# Reading an antibody interface on a bacterial thioesterase

Let's begin with a tyrosine. It sits on a strand of our target, a thioesterase from Alphaproteobacteria, with lysines close by, and our antibody Fv gathers its heavy-chain loops around it. Every structure and outcome you'll meet is a computer prediction, with nothing measured.

Here is the target: MGKKKYKITKDLIDPNNHVGEDKYYNIGLKALWQMNKDSGMDKIFLEENIAPVTFNSEIKFFKEIFKNEYIEVSIDIYSVPNDLKKWERIIKIYNHKNELSAQINSKGAFFNLETRKIQKPSKKIIDMFKETDYANY

Here is the starting antibody: VH: EVQLVESGGGLVQPGGSLRLSCAASGFTLGEHEISWVRQAPGKGLEWVASIHADADHIDYADSVKGRFTISADTSKNTAYLQMNSLRAEDTAVYYCARVEMGPGAFALWGQGTLVTVSS VL: DIQMTQSPSSLSASVGDRVTITCRASQDIRSYLAWYQQKPGKAPKLLIYSASSLESGVPSRFSGSGSGTDFTLTISSLQPEDFATYYCQQSWDDAYTFGQGTKVEIK

The two are predicted to dock like this:
């Protein structure tokens, strides 16, 4: 499980003084992109011309989040048994009281940007995933 | 007992350096945003810098950016303000305070430590 | 940065008077406004947060109102211990800014 903490700043607040509906997803993806950068996975994806592509996401909202909170994002990515071309991702967002405030469940696949086809990740990518704290391979 | 205690103030010449400490007790410092707020003699309050150690979040006022560095040592439950290239206008009582999540107000303050920058 | 302007800069009042201090923000800060009391040689003390919420242990004669850009601190019946300087502070931006202060003197 990968974890990141973030301050809720004014750019995330809707007219009703809560984190905007769309901003939960933005916060979740920001945490993911930072984890990929910190692990070096972003560089390997670029070198191999491969990208994870999301087919669908489901988001559930449980609690409001307010400005000046510090929230925690947890991320887990899973291989699909017997189909390494595909992945599943769970992003959980917790408010400052450690209450689950939103959950984003996503499914997708690895996409080769040159051939424009779904393909399984290389052994190098799989080995890199095994070294991270957010990928469960 | 929840408290903050500043130390490290004193007299320093222009261009000099000084490090202030803010020791927290009764709570885990790294779980909270801690700010330094200063007050020049006979003047109002001025926010200087903030840190949330667990979130790796740091902000500075424009007046001190590049000269001051805020940091924390969570194992010592202490925040620090490293002040370099000090100027006469940095003369102030320096308070540390805890930011209340949500309101962004300062409910918990230390007693302050005086920094005097003078020839 | 968001500029906070207090009025008046100072005032004199008698025990029992109703005192009103205003704070104007240079831009909309919603209700992210706090009020502080400071006595000479002491750290500031939080009175009001979120524009109108009374901090625990603060006497009910203190009240806050306003939203957006215009805010008011009211002391309904001034007491001798209320002789102090009062500051507003915004927390809409991460660069927290204070008003210049209002000194309240008791005659």
């Amino acid at each position: 499980m990968g974890k990141k903490k973030y301050k809720i700043t004014k750019d995330l607040i809707d007219p009703n003084n809560h984190v905007g509906e769309d901003k939960y997803y933005n916060i979740g993806l920001k945490a993911l992109w930072q984890m990929n950068k910190d692990s070096g996975m972003d560089k390997i994806f670029l070198e191999e011309n491969i990208a994870p592509v999301t087919f669908n996401s489901e988001i559930k909202f449980f609690k409001e989040i307010f400005k000046n909170e510090y929230i925690e994002v947890s991320i887990d990515i899973y291989s699909v048994p017997n189909d390494l071309k595909k992945w599943e991702r769970i992003i959980k967002i917790y408010n400052h009281k450690n209450e689950l405030s939103a959950q984003i469940n996503s499914k997708g696949a690895f996409f080769n940007l040159e051939t424009r086809k779904i393909q399984k990740p290389s052994k190098k990518i799989i080995d890199m995933f095994k070294e991270t704290d957010y990928a469960n391979y | 007992e929840v408290q903050l205690v500043e130390s490290g103030g004193g007299l320093v010449q222009p261009g000099g350096s000084l490090r202030l400490s803010c020791a927290a007790s009764g709570f885990t410092l790294g779980e909270h945003e801690i700010s330094w707020v200063r007050q020049a003699p006979g003047k109002g309050l001025e926010w200087v810098a903030s840190i949330h150690a667990d979130a790796d979040h740091i902000d500075y006022a424009d007046s001190v950016k590049g000269r001051f560095t805020i940091s924390a040592d969570t194992s010592k439950n202490t925040a620090y303000l490293q002040m370099n290239s000090l100027r006469a206008e940095d003369t102030a009582v320096y308070y540390c305070a805890r930011v209340e999540m949500g309101p962004g107000a300062f409910a918990l303050w230390g007693q302050g430590t005086l920094v005097t920058v003078s020839s | 940065d968001i500029q906070m302007t207090q009025s008046p800069s100072s005032l004199s009042a008698s025990v029992g008077d109703r005192v009103t201090i205003t704070c104007r923000a240079s831009q909309d800060i919603r209700s992210y406004l706090a009020w502080y009391q400071q006595k000479p040689g002491k750290a500031p003390k939080l009175l009001i947060y979120s524009a109108s919420s009374l901090e625990s242990g603060v006497p009910s004669r203190f009240s806050g109102s306003g939203s957006g850009t215009d805010f008011t601190l009211t002391i309904s019946s001034l007491q001798p211990e209320d002789f102090a300087t009062y500051y507003c502070q915004q927390s809409w931006d991460d660069a927290y800014t204070f008003g210049q202060g209002t000194k309240v003197e008791i005659k």

Numbering runs sequentially along each chain, not by an antibody scheme. Antibody residues are labelled heavy or light, and the rest are the target's.

Our tyrosine is Y70, and heavy E33, H52, A55, H57 and M101 all lean on it. Heavy E33 and light D94 form salt bridges with K7, heavy D54 with K5, and light D93 with K10. The antibody's backbone hydrogen-bonds to K67 and N68. Each variant is compared with the parent sequence, meaning the best design so far.

## 1. Light R30K + light Y32H

Per the model, light R30K + Y32H probably impairs recognition of the target. In CDR-L1, the arginine hydrogen-bonds to N17 and the backbone of D14, whereas lysine only rests against N17. The histidine keeps the tyrosine's packing on K67 and adds a hydrogen bond to N17. Bonds are both lost and gained, so the cause is unclear, and we keep the parent sequence.

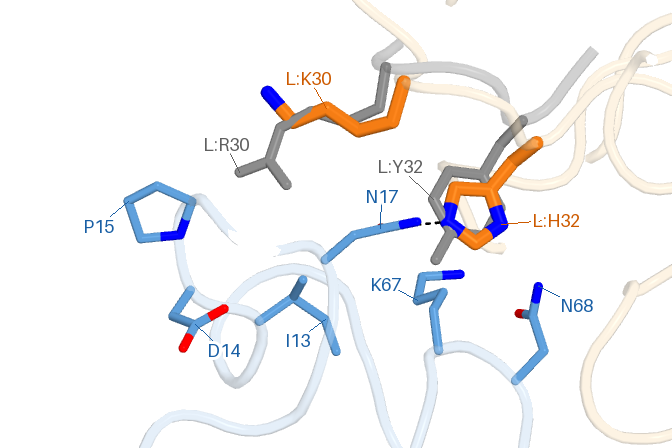
Light R30K + Y32H near target D14, N17 and K67, with old side chains gray, new ones orange and target residues blue. Only one of the repeated predictions is pictured each time, with dashes for its possible hydrogen bonds; the text follows the consensus of the predictions, so the two can differ.

## 2. Heavy H57Y + light R30T

Against the target, the heavy H57Y + light R30T variant is predicted to outperform the parent sequence. In CDR-H2, the tyrosine keeps the histidine's contact with K7 but leaves Y70. The threonine gives up the arginine's hydrogen bonds and just touches N17. Meanwhile light W92 reaches N17, and light D94 moves from K7 to T9.

An aromatic ring suits a lysine's long side chain, and shedding an arginine may help near so much positive charge. We can't separate the mutations, and both carry forward.

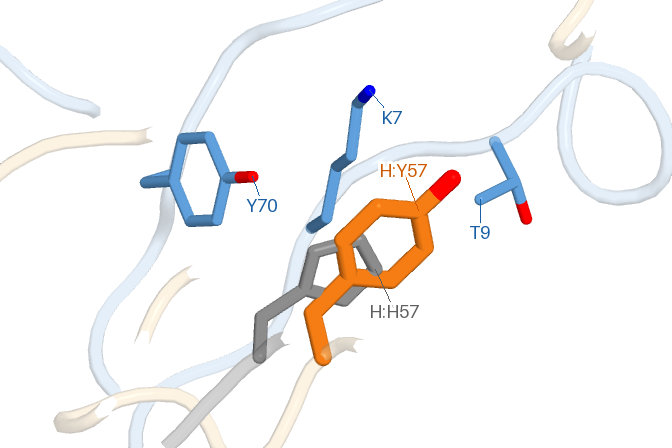
Heavy H57Y beside target K7, T9 and Y70.

## 3. Heavy G104R + light D94L

The heavy G104R + light D94L form is expected to grip the target far less tightly. The model cannot even place it reliably. In the parent sequence, light D94 of CDR-L3 pairs with K67 and hydrogen-bonds to the backbone of K10, and a leucine side chain can do neither. Heavy G104 of CDR-H3 only grazes N68, where arginine adds bulk and positive charge. Either could be responsible, and we keep neither.

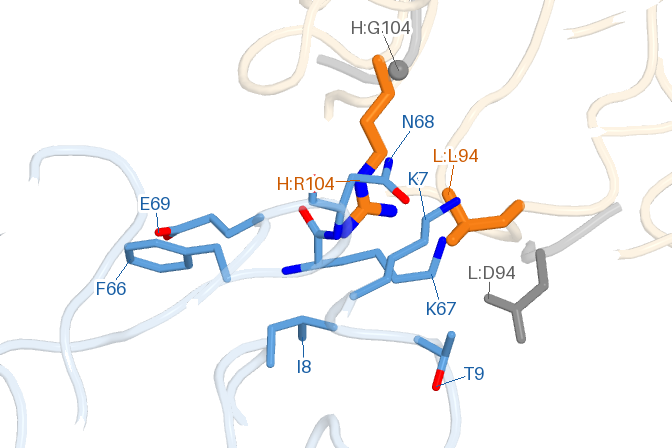
Heavy G104R + light D94L, laid onto the parent sequence's pose near target T9, K67 and N68.

## 4. Heavy M101Q + heavy P103S

For heavy M101Q + P103S, the model reports improved binding. The methionine packs against Y70 and H96. Glutamine lets go of H96 but stays on Y70, and its polar amide can hydrogen-bond to that residue's backbone. Heavy position 103 merely brushes N68 either way. The new bond is a plausible explanation, though replacing proline may also relax CDR-H3. Both mutations join the parent sequence.

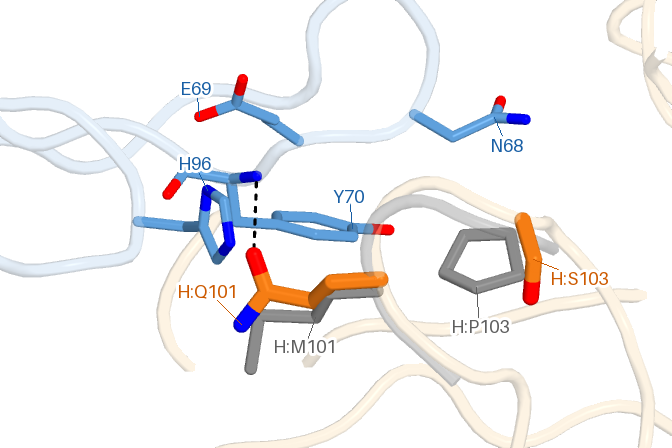
Heavy M101Q + P103S beside target N68, Y70 and H96.

## 5. Heavy Q101R + heavy G102K

The heavy Q101R + G102K change sharply decreases the antibody's predicted affinity. Arginine abandons Y70 for H96. Lysine reaches F66 and E69, but the glycine's backbone-to-backbone bond with N68 disappears. Lost hydrogen bonds and extra positive charge on a lysine-rich surface may both contribute, and new salt bridges elsewhere, to K5 and K7, don't compensate. The parent sequence stands.

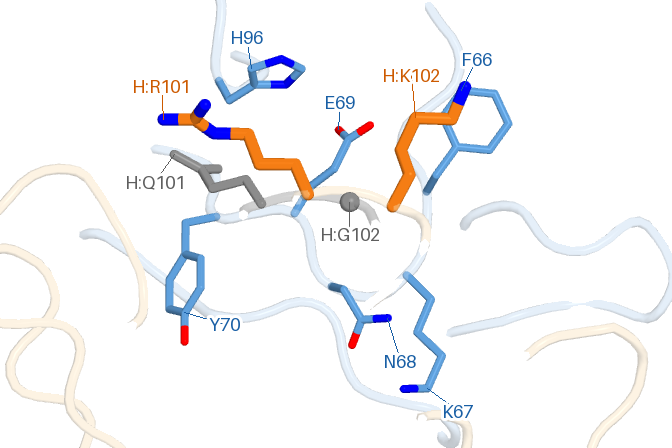
Heavy Q101R + G102K near target F66, N68, E69, Y70 and H96.

## 6. Heavy A55V + heavy Y57D

Engineer in heavy A55V + Y57D, and the target is predicted to find a much looser partner. Yet locally it looks attractive. Valine keeps the alanine's contacts with K5 and Y70, while aspartate replaces the ring's packing on K7 with a salt bridge and hydrogen-bonds to Y70. Farther off, however, heavy G102 trades its bonds with N68 for one with K67. Perhaps the whole fit shifts, so we discard both mutations.

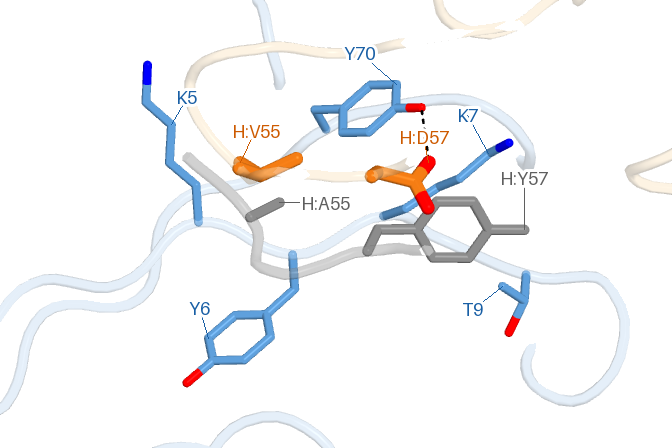
Heavy A55V + Y57D facing target K5, K7 and Y70.

## 7. Heavy G102A

Per the model, heavy G102A probably leaves recognition intact. Alanine keeps the backbone-to-backbone bond with N68, although the glycine's other bond to that residue goes. Apparently there is room for a methyl group here, but with no gain, the parent sequence keeps its glycine.

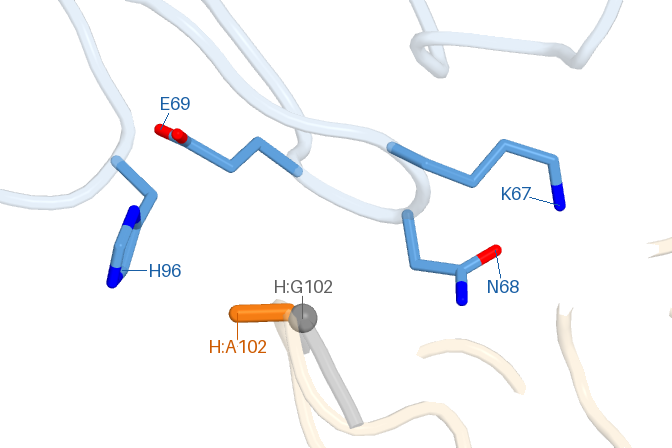
Heavy G102A near target K67, N68, E69 and H96.

## 8. Heavy E33I + light D94M

In the prediction, the heavy E33I + light D94M variant performs far worse than the parent sequence and finds no dependable docking position. Heavy E33, in CDR-H1, links K7 and Y70 through a salt bridge and a hydrogen bond, while light D94 pairs with K67. Hydrophobic replacements presumably deprive both lysines of these partners. We can't apportion the loss, and neither mutation stays.

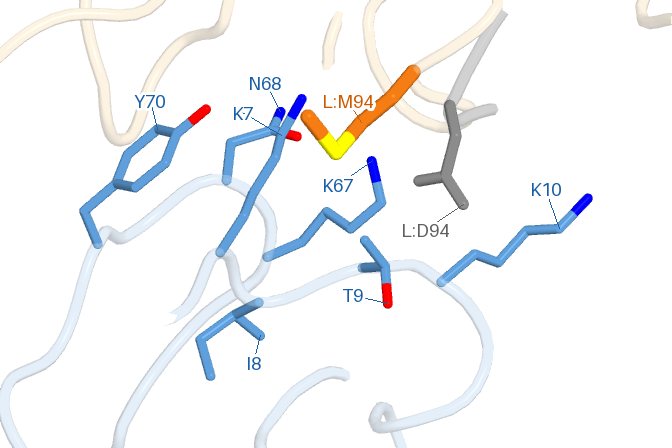
Light D94M, laid onto the parent sequence's pose near target T9, K10 and K67.

## 9. Heavy Y57V + heavy Q101M

The heavy Y57V + Q101M form has a much weaker modelled grip. Valine touches K7 and Y70 but offers no ring. Methionine contacts H96 and loses the glutamine's hold on Y70. Notice also that light D94 swings from K10 and K67 toward K7. Since earlier designs carried this methionine, the valine is suspect, though not isolated. We keep the parent sequence.

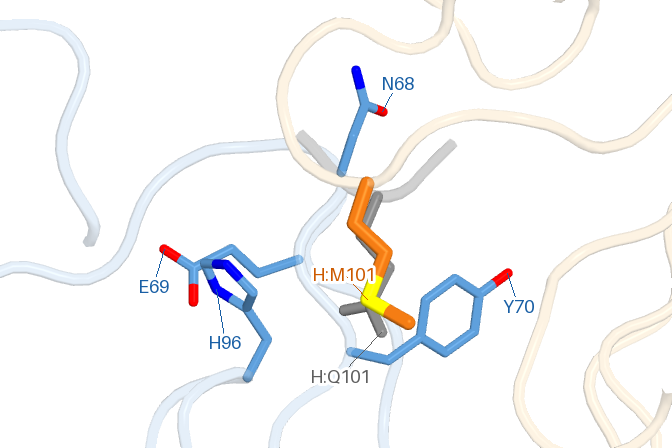
Heavy Q101M beside target Y70 and H96.

## 10. Heavy A55D

The model's verdict on heavy A55D is severely impaired binding, with no trustworthy arrangement of the complex. You might expect an acid to suit K5. But the alanine packs against both K5 and Y70, and a carboxylate there may be crowded and stripped of water. Alanine stays.

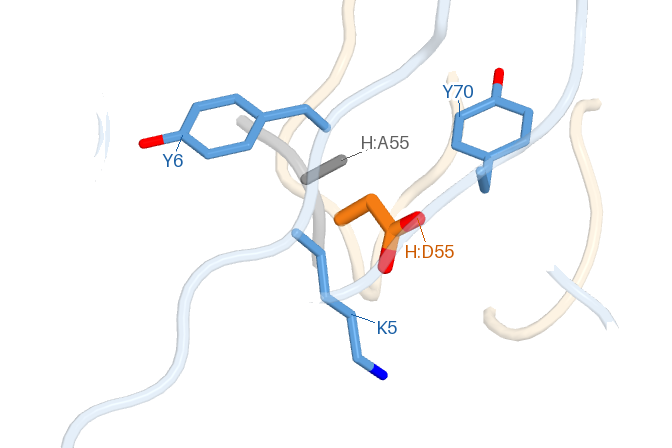
Heavy A55D next to target K5, Y6 and Y70.

## 11. Light D94Y

The light D94Y change greatly lowers computed affinity, and again the placement is uncertain. This time the aspartate is replaced alone. Although it sits near the like-charged D11, its links to K67 and the K10 backbone seem to matter more. Leucine, methionine and tyrosine are all larger and uncharged, so size, charge or both could explain the pattern. We keep the aspartate.

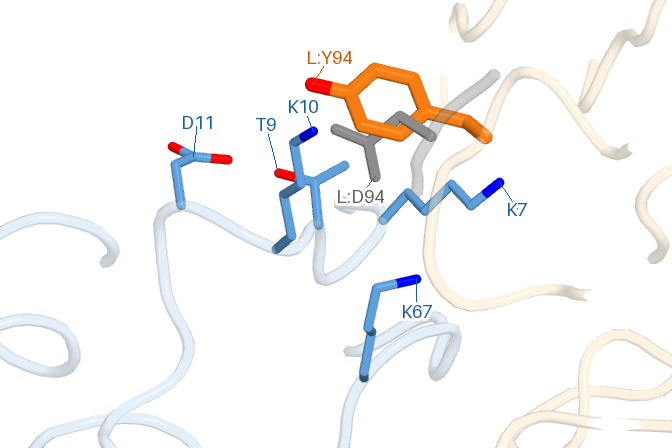
Light D94Y among target T9, K10, D11 and K67.

## 12. Heavy Y57L + heavy S103A

With heavy Y57L + S103A built in, the target should find a far looser partner, the model says. Leucine still lies against K7, and alanine skims N68 as serine does, so the direct contacts explain little. Light D94 again leaves K10 and K67 for K7, hinting at a subtle shift in fit. The parent sequence is unchanged.

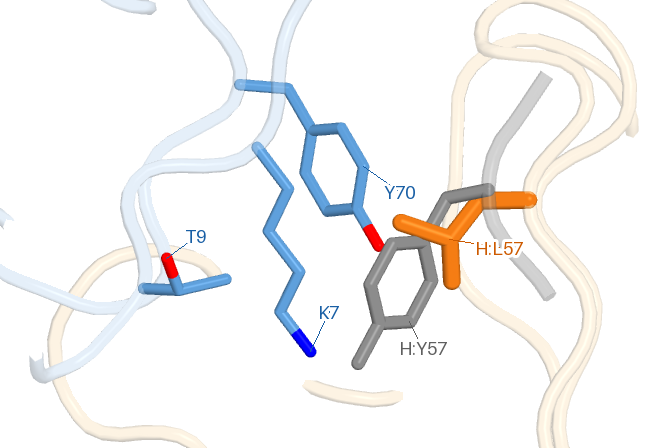
Heavy Y57L beside target K7, T9 and Y70.

## 13. Heavy E33S + light Y32H

Per the model, heavy E33S + light Y32H probably cripples recognition, leaving no credible bound structure. Serine is short and neutral, so it cannot reproduce the glutamate's bridge to K7. Histidine offers K67 a smaller ring than tyrosine does. An earlier variant with this histidine lost less, which points tentatively to the glutamate. Neither mutation is kept.

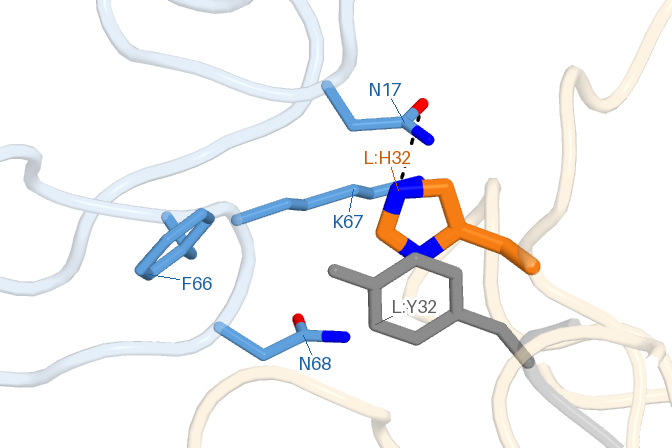
Light Y32H near target N17, F66, K67 and N68.

## 14. Heavy G102P

Against the target, the heavy G102P variant is predicted to beat the parent sequence. Proline gives up the glycine's backbone-to-backbone bond but still hydrogen-bonds to N68, and its ring nestles against N68, E69 and H96. Heavy Q101 loses its bond to the Y70 backbone, while light Y32 gains one to the K67 backbone.

A compact, rigid ring may fill space that glycine and alanine leave open, without lysine's length or charge. Proline carries forward.

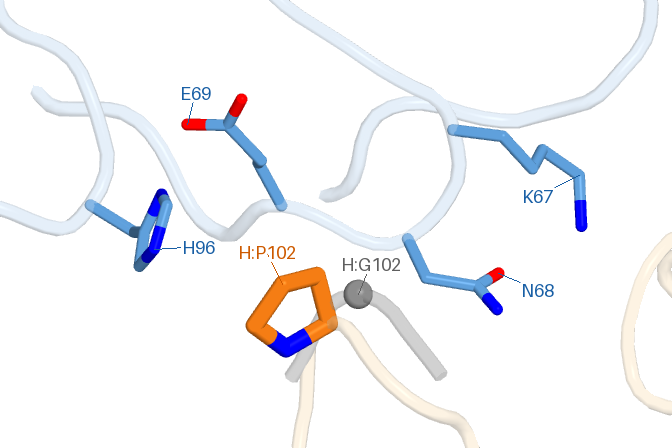
Heavy G102P against target N68, E69 and H96.

## 15. Light D93T

The light D93T form is expected to hold the target less tightly. The aspartate, in CDR-L3, forms a salt bridge with K10 on the target's helix, whereas threonine hardly reaches K67. Light W92 now packs against K10, but that apparently cannot replace the charge pairing. Aspartate stays.

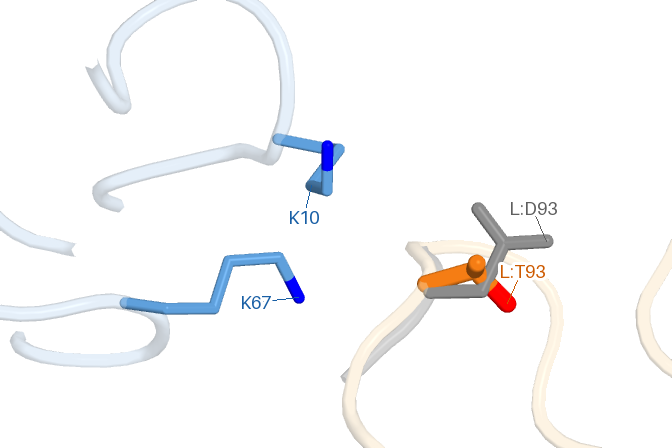
Light D93T near target K10 and K67.

## What this target wants

The best design comes from variant 14 and carries heavy H57Y + M101Q + G102P + P103S + light R30T. Its predicted binding is far better than at the start, and its interface is modelled with confidence.

Here is its sequence: VH: EVQLVESGGGLVQPGGSLRLSCAASGFTLGEHEISWVRQAPGKGLEWVASIHADADYIDYADSVKGRFTISADTSKNTAYLQMNSLRAEDTAVYYCARVEQPSGAFALWGQGTLVTVSS VL: DIQMTQSPSSLSASVGDRVTITCRASQDITSYLAWYQQKPGKAPKLLIYSASSLESGVPSRFSGSGSGTDFTLTISSLQPEDFATYYCQQSWDDAYTFGQGTKVEIK

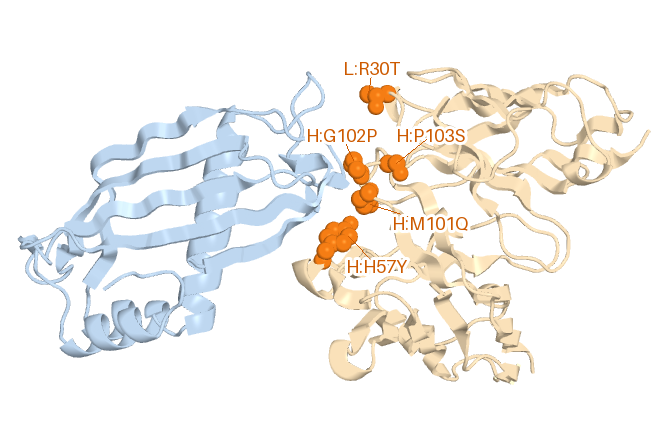
The final complex, with the target pale blue, the antibody pale orange and side chains that differ from the start as orange spheres.

So what do the predictions favor? First, acids placed to meet the lysines: heavy E33 for K7, light D93 for K10 and light D94 for K67. The evidence is direct for the two aspartates, while the glutamate is only ever changed alongside another residue.

Second, they favor close packing, with a small, uncharged heavy A55 against K5 and Y70, and a rigid heavy P102 against N68, E69 and H96. Tyrosine at heavy 57 and glutamine at heavy 101 also look preferable, though neither is tested alone. Heavy H52 and light S91, W92 and Y96 supply further contacts but are never varied.

Finally, the predictions argue against bulky neutral residues at light 94, an acid at heavy 55 and, less certainly, added positive charge in CDR-H3. Opposite charge alone isn't enough here: the side chain also has to fit.